The target is an endonuclease domain-containing protein from Allisonella histaminiformans.

Target sequence: MGKYIYGTPRAKQHARHLRKTMTREEGILWRCYLRKYPVRFYRQYAIGEYIADFYCRQAKLVIELDGLQHFMEAGQEHDPKRTGFMEKFGIQVLRFTNKEILSNLYGVCEYIDLVVKNRLKKLQNS

Starting antibody Fv, numbered sequentially along each chain: VH: QVQLVQSGAEVKKPGASVKVSCKASGYTFEDLGLNWVRQAPGQGLEWIGWIFLYDGFTKYNEKFKGRVTMTRDTSISTAYMELSRLRSDDTAVYYCATALFFKSEWRFYWGQGTLVTVSS VL: DIQMTQSPSSLSASVGDRVTITCKASQNIYSYLAWFQQKPGKAPKALIYSASKLLSGVPSRFSGSGSGTDFTLTISSLQPEDFATYYCQQLYEPPLTFGQGTKLEIK

Predicted starting complex, target first:
Amino acid sequence: MGKYIYGTPRAKQHARHLRKTMTREEGILWRCYLRKYPVRFYRQYAIGEYIADFYCRQAKLVIELDGLQHFMEAGQEHDPKRTGFMEKFGIQVLRFTNKEILSNLYGVCEYIDLVVKNRLKKLQNS
Amino acid sequence: QVQLVQSGAEVKKPGASVKVSCKASGYTFEDLGLNWVRQAPGQGLEWIGWIFLYDGFTKYNEKFKGRVTMTRDTSISTAYMELSRLRSDDTAVYYCATALFFKSEWRFYWGQGTLVTVSS
Amino acid sequence: DIQMTQSPSSLSASVGDRVTITCKASQNIYSYLAWFQQKPGKAPKALIYSASKLLSGVPSRFSGSGSGTDFTLTISSLQPEDFATYYCQQLYEPPLTFGQGTKLEIK
Repeated sequence: MGKYIYGTPRAKQHARHLRKTMTREEGILWRCYLRKYPVRFYRQYAIGEYIADFYCRQAKLVIELDGLQHFMEAGQEHDPKRTGFMEKFGIQVLRFTNKEILSNLYGVCEYIDLVVKNRLKKLQNS
Repeated sequence: QVQLVQSGAEVKKPGASVKVSCKASGYTFEDLGLNWVRQAPGQGLEWIGWIFLYDGFTKYNEKFKGRVTMTRDTSISTAYMELSRLRSDDTAVYYCATALFFKSEWRFYWGQGTLVTVSS
Repeated sequence: DIQMTQSPSSLSASVGDRVTITCKASQNIYSYLAWFQQKPGKAPKALIYSASKLLSGVPSRFSGSGSGTDFTLTISSLQPEDFATYYCQQLYEPPLTFGQGTKLEIK
């Protein structure tokens, strides 16, 4: 992959602050699963002007909890501009509610694993 | 090797409280979510609640709300379940249990159980 | 709360038999179900998670199937060490309820 999407300086600075103030649900998903996942995930990762809750670079996969982690301001769960930007660069976005994290962590983790494995296979074959 | 080691059996009178401990070893304590489950003699398993050991966030079965408190002490890698205003039907074996993700697979661990007997 | 109903409550079987235990959820739990084995005086032992995924170290004679509301644990050729009580547990929504248990006895 010769194309990288760098975060803007402003987004990178904001992302560093957000990494110090993880939400409860982000903390649960990170510590119980994503930090130990065999393919690396990053927390509060700047992609252009947007900040992803979690990002797997190898799979080009963003994971969002309730979609409230926008740089510019609180956005809706299904912000079309954010989705369009990610899709333009081949980035898939998975969204989970905070309720899903708190009540169905195992299901969330199983689905993430499925998506990561499928993404890596597709990107390797392209 | 992950191990969950619980405190010893206890005998209590109705109206008292009990605090069962669960010491975890062989894994990063603060990365665990810990379940508490009980089993009355000759009966099935009953989920009491769950605690995230990093920040102490808890989810309780509504059946026990107001009587159960789950806590932890990260300095000694120990979690606690306290049940107050005990009744005879609280007589049970109390288990701590966790599921953790390690080396690309889920692994389940249970403590050995703590018998709590509530009698006059 | 999601109720989990196991059947049968008990059964008798011989070594070598094929045994089937069912678990029914009162609402859709997708595949978020685990199966446990418990012997007298011991803590439960996990056998299967996500309805059909066998845990490491569990003999291949154990298998799980189902999704939605109807789930099955199968032991393909019963061994002497398999006589125990079996529980399902839904992992979809708190309280994380268990079935009542199925006691498997030697015939």

All structures and outcomes here are computed rather than measured, so real binding may differ.

Trial 1 swaps D to A at position H:31 and Y to Q at position L:92 (H: and L: mark the heavy and light chains; target residues have no prefix). Predicted binding is much weaker. In the parent, the best design so far, H:D31 forms salt bridges with R31, R35 and K36, while L:Y92 rests against N104. The variant cannot be placed reliably on the target. Removing the acid from a basic patch is a plausible cause, though either swap could be responsible.

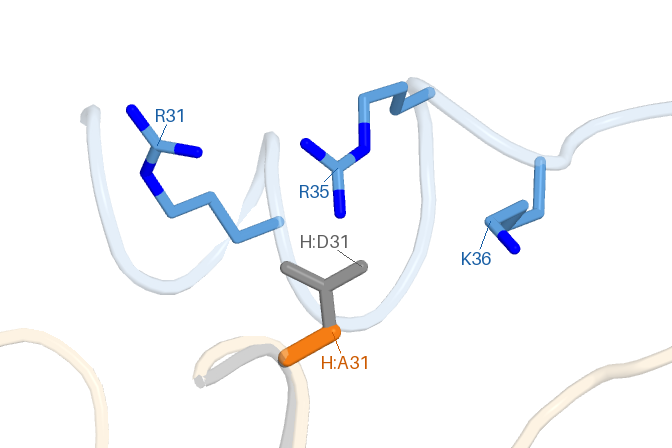
D to A at position H:31 beside R31, R35 and K36, with the old side chain gray, the new one orange and target residues blue. Only one of the repeated predictions is pictured each time, with dashes for its possible hydrogen bonds; the text follows the consensus of the predictions, so the two can differ.

Trial 2 combines F to S at position H:57 with Y to Q at position L:92. The pair is predicted to be strongly deleterious. The ring of H:F57 lies against R24 and L102, covering a surface that a small, polar serine probably cannot. No dependable binding mode emerges, and the effect of losing L:Y92 is again mixed with that of another swap.

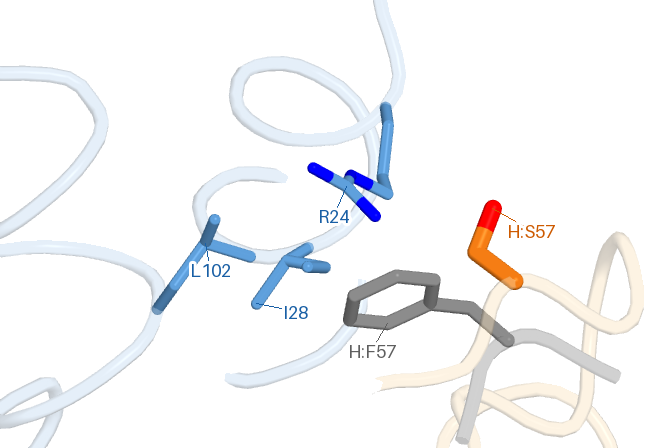
F to S at position H:57, with target residues R24, I28 and L102.

Trial 3 changes F to Q at position H:57 and K to S at position H:59. It underperforms badly in silico. Both parent residues meet L102, the phenylalanine by packing and the lysine through a hydrogen bond to its backbone. The variant's placement is uncertain, but a more polar side chain and a much shorter one may together loosen this edge of the interface.

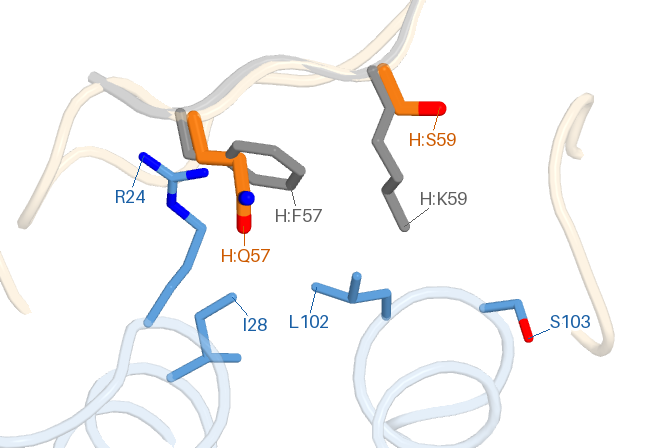
F to Q at position H:57 and K to S at position H:59, overlaid on the parent's pose near R24, L102 and S103.

Trial 4 makes one swap, Y to T at position H:54, which is computed to be highly unfavorable. H:Y54 lies against R31, and with threonine there is no convincing complex. Aromatic rings pair well with arginine's flat, charged end, so the likely loss is a broad face that threonine cannot supply.

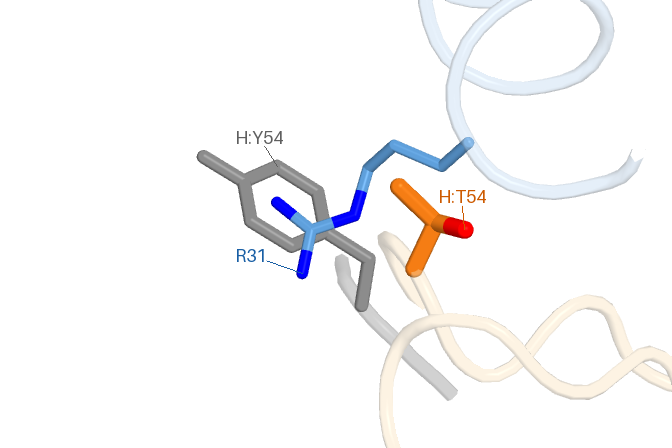
Y to T at position H:54, next to target R31.

Trial 5 pairs Y to I at position H:27 with D to L at position H:31. Predicted binding is far weaker. In the parent, H:Y27 leans on K36, part of the basic patch that H:D31 engages. The new contacts cannot be read with confidence, but purely hydrocarbon side chains would leave those positive charges without a partner.

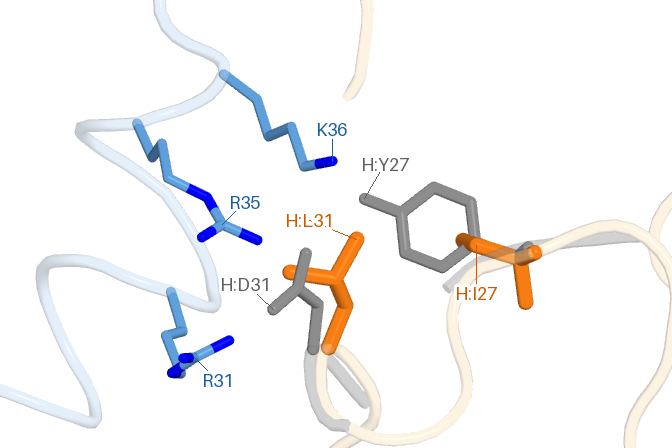
Y to I at position H:27 and D to L at position H:31, overlaid on the parent's pose beside R31, R35 and K36.

Trial 6 swaps W to Y at position H:106 and Y to L at position L:92. The variant underperforms by a wide margin in silico. H:W106 spans Y33, Y106 and C109, whereas the smaller tyrosine reaches only Y106. L:L92 merely grazes S103 and N104, and the antibody shifts on the target. Thinner packing at both sites may explain the decline.

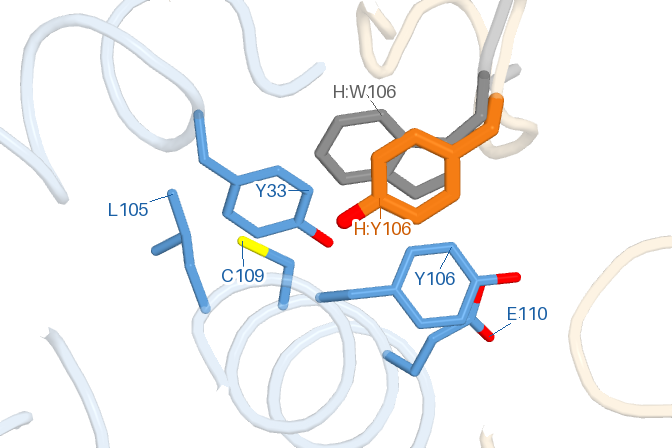
W to Y at position H:106, among target residues Y33, Y106, C109 and E110.

Trial 7 introduces F to R at position H:57 and Y to R at framework position L:49. Together they are predicted to be severely deleterious. L:Y49 only brushes E110, and although arginine could complement that acid, the arginine at H:57 would sit near the like-charged R24. Repulsion is possible, but there is no trustworthy pose to confirm it.

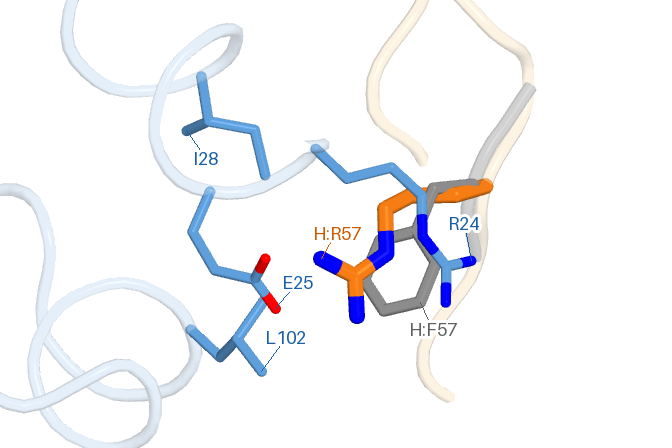
F to R at position H:57, with target residues R24, E25, I28 and L102.

Trial 8 changes P to I at position L:94. Predicted binding is stronger, and this variant becomes the parent. Isoleucine keeps proline's packing against S103 and adds a backbone-to-backbone hydrogen bond with it. Elsewhere, H:W106 gains a hydrogen bond to E110. Proline has no amide hydrogen and restricts a loop's shape, so replacing it may permit the backbone pairing, with isoleucine's bulk holding the loop in place.

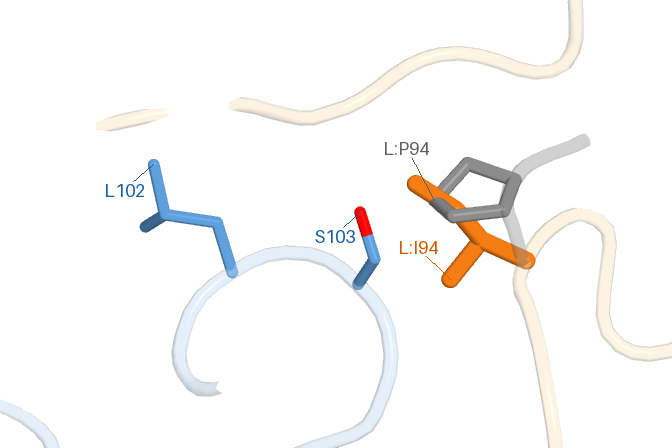
P to I at position L:94, beside target L102 and S103.

Trial 9 swaps I to V at position L:94, a change computed to be unfavorable. Valine is just one carbon smaller, yet it maintains neither the packing nor the hydrogen bond with S103. A free backbone amide therefore seems insufficient: the side chain probably also needs enough reach to seat the loop.

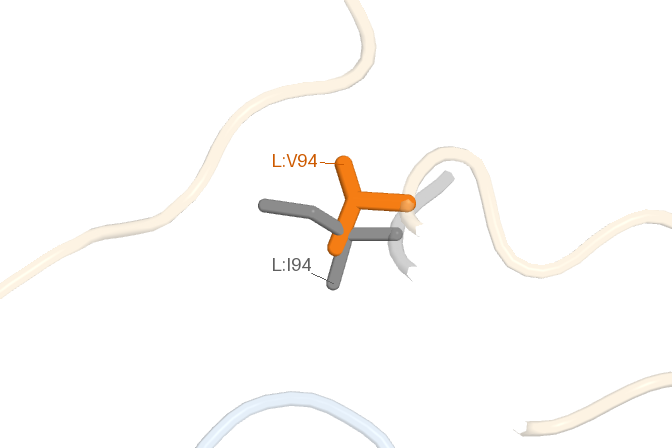
I to V at position L:94, with the parent overlaid on the variant's pose.

Trial 10 changes F to P at position H:52. It is predicted to be highly deleterious. H:F52 nestles against G27, I28, R31 and C32, where glycine's lack of a side chain leaves room on the helix for a ring. Proline removes that ring and may also distort the antibody loop. The resulting complex is too uncertain to interpret.

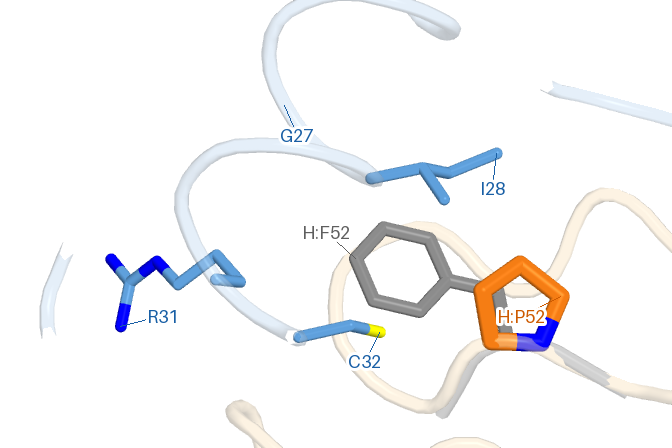
F to P at position H:52, facing target G27, I28, R31 and C32.

Trial 11 combines Y to I at position H:54 with Y to W at position L:32. Predicted binding is much weaker. H:I54 still meets R31. The parent's L:Y32 contacts Y106, G107 and E110, but tryptophan gives up Y106. Packing also disappears between H:D31 and R31, H:W50 and I28, and H:F52 and G27, suggesting that one or both swaps disturb the wider fit.

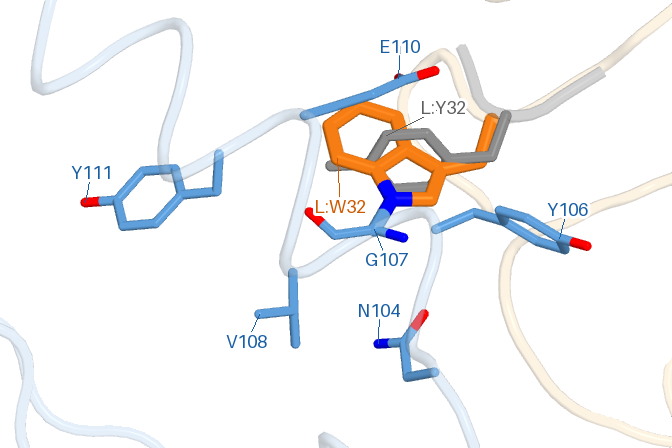
Y to W at position L:32, near target N104, Y106, G107 and E110.

Trial 12 swaps W to I at position H:50 and greatly underperforms in silico. Tryptophan presses against I28, while isoleucine finds no lasting contact. Nearby H:F52 also loses G27, R31 and C32. The tryptophan thus appears to matter beyond its own contact, perhaps by keeping its aromatic neighbor aligned with the helix.

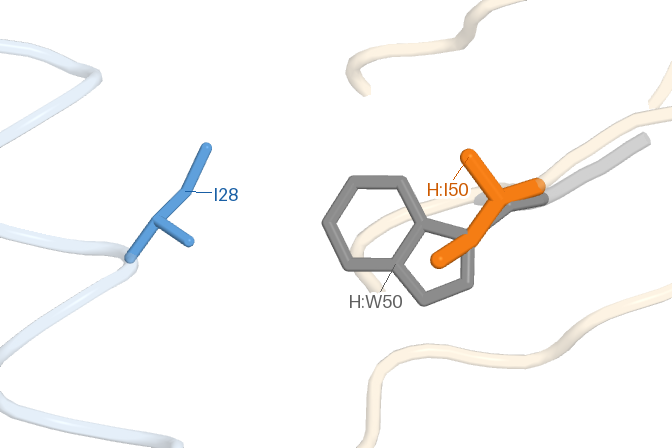
W to I at position H:50, next to target I28.

Trial 13 pairs S to L at position H:104 with S to G at position L:50. The combination is computed to be very unfavorable. Leucine turns a glancing contact with P38 into packing, but glycine gives up the hydrogen bonds from L:S50 to Y106 and E110, and H:F101 loses K36. The added hydrophobic contact apparently cannot offset these losses.

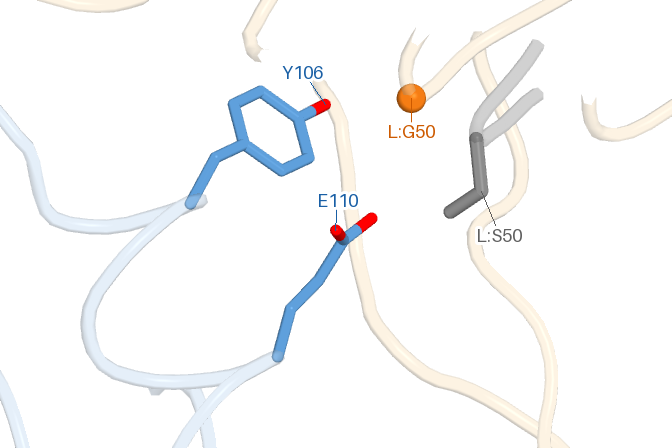
S to G at position L:50, with target Y106 and E110.

Trial 14 changes Y to M at position L:32 and Y to F at position L:49. The result is predicted to be roughly neutral, and the parent stays. Methionine covers Y106, G107 and E110 as tyrosine does, while L:F49 settles against Y106, which L:Y49 only skims. In this pairing, at least, L:32 does not seem to need a ring.

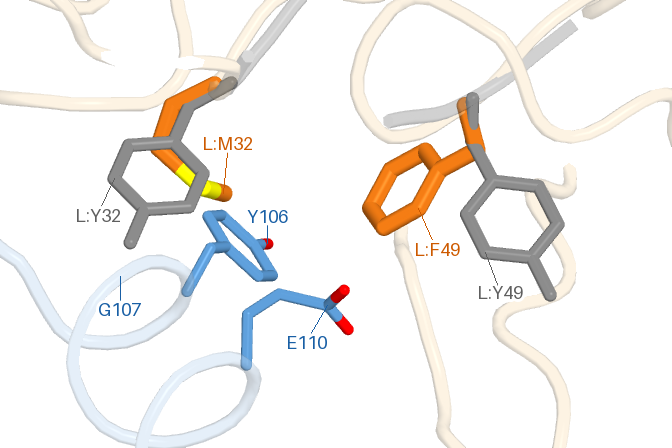
Y to M at position L:32 and Y to F at position L:49, around target Y106, G107 and E110.

Trial 15 swaps Y to F at position H:54 and W to L at position H:106. Predicted binding is weaker. H:F54 preserves the contact with R31, but H:L106 hardly reaches Y106 and loses Y33, C109 and the hydrogen bond to E110. H:F101 trades K36 and Y37 for C109, and H:S104 gains a hydrogen bond to D113. The missing tryptophan is the likelier cause, perhaps cushioned by this rearrangement.

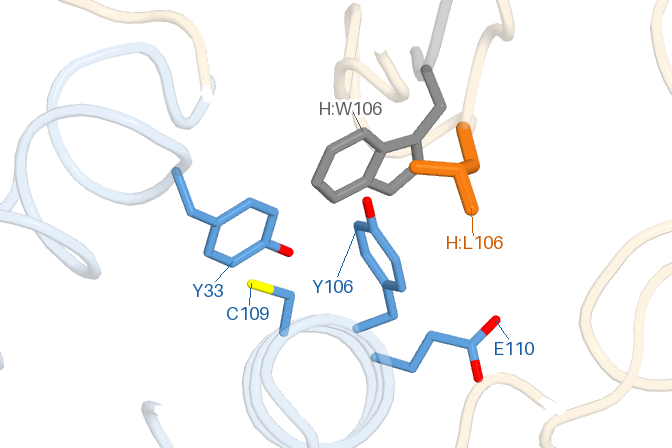
W to L at position H:106, among target Y33, Y106, C109 and E110.

Trial 16 combines S to A at position L:50 with Y to F at position L:92. It underperforms the parent in silico. Each swap removes a hydroxyl. Alanine loses serine's hydrogen bonds to Y106 and E110, while L:92 exchanges packing against N104 for a backbone hydrogen bond to S103. As in trial 13, the serine looks valuable, although neither trial isolates it.

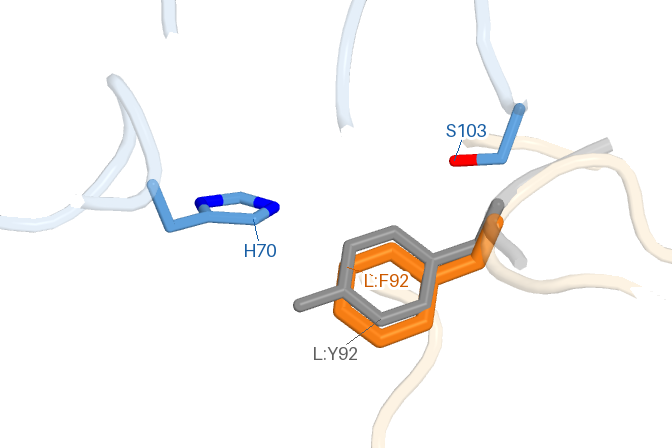
Y to F at position L:92, with the parent overlaid on the variant's pose near target H70 and S103.

Trial 17 swaps Y to V at position L:32 and L to Y at position L:96. The pair is predicted to be beneficial, and both swaps are kept. Valine retains the contacts with Y106, G107 and E110, and L:Y96 reaches Y106 where leucine has no stable contact. H:K59 now packs against L102, and L:S31 hydrogen-bonds to E110.

There are costs: H:D31 loses its salt bridge to K36, H:W106 loses its hydrogen bond to E110, and L:K53 gives up its salt bridge to E110 and sits near the like-charged K117. Fuller enclosure of Y106 may outweigh these, but neither swap can be credited alone.

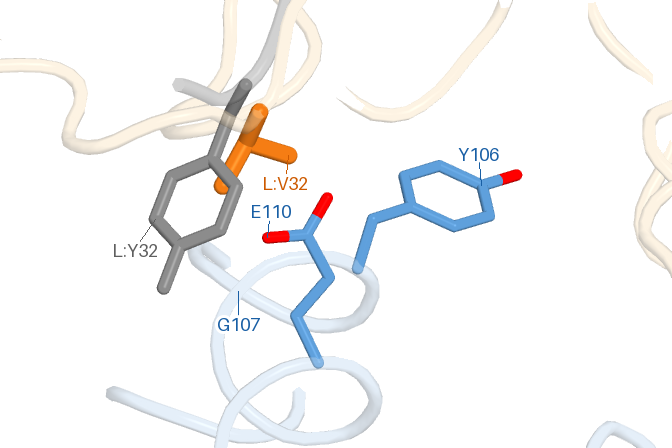
Y to V at position L:32, beside target Y106, G107 and E110.

The best design overall comes from trial 17 and far outperforms the start in silico. It carries P to I at position L:94, Y to V at position L:32 and L to Y at position L:96, with the heavy chain unchanged.

Final sequence: VH: QVQLVQSGAEVKKPGASVKVSCKASGYTFEDLGLNWVRQAPGQGLEWIGWIFLYDGFTKYNEKFKGRVTMTRDTSISTAYMELSRLRSDDTAVYYCATALFFKSEWRFYWGQGTLVTVSS VL: DIQMTQSPSSLSASVGDRVTITCKASQNIYSVLAWFQQKPGKAPKALIYSASKLLSGVPSRFSGSGSGTDFTLTISSLQPEDFATYYCQQLYEIPYTFGQGTKLEIK

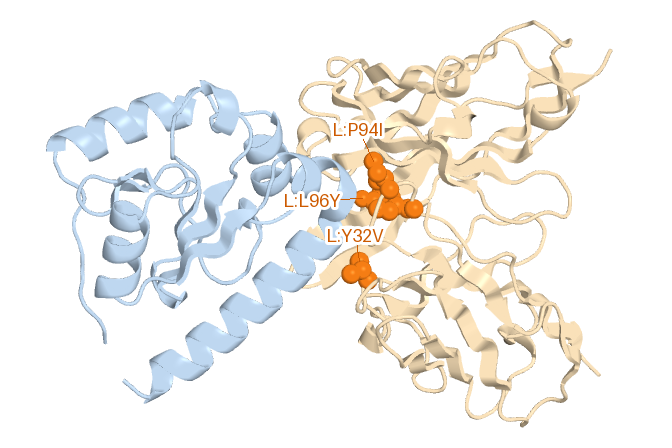
The whole final complex, with the target pale blue, the antibody pale orange and side chains that differ from the start as orange spheres.

Against this target, the predictions favor aromatic side chains along the helix bearing I28 and R31. Single swaps support H:W50, H:F52 and H:Y54 most directly. Paired swaps suggest also keeping H:F57 against R24 and L102, and an acid at H:31 facing R31 and R35.

Around target Y106, they favor close packing from H:W106 and L:Y96, alongside H:A99 and L:L91, with a small hydrogen-bonding serine at L:50 for E110. L:32 can be nonaromatic, since methionine and valine both fit in the combinations tried. At L:94, isoleucine is preferred over proline or valine, combining packing with a backbone hydrogen bond to S103.

The changes to avoid, on these predictions, are shrinking the heavy chain's contacting aromatics, putting polar or positive residues at H:57, removing the acid from the basic patch and stripping the hydroxyl from L:50.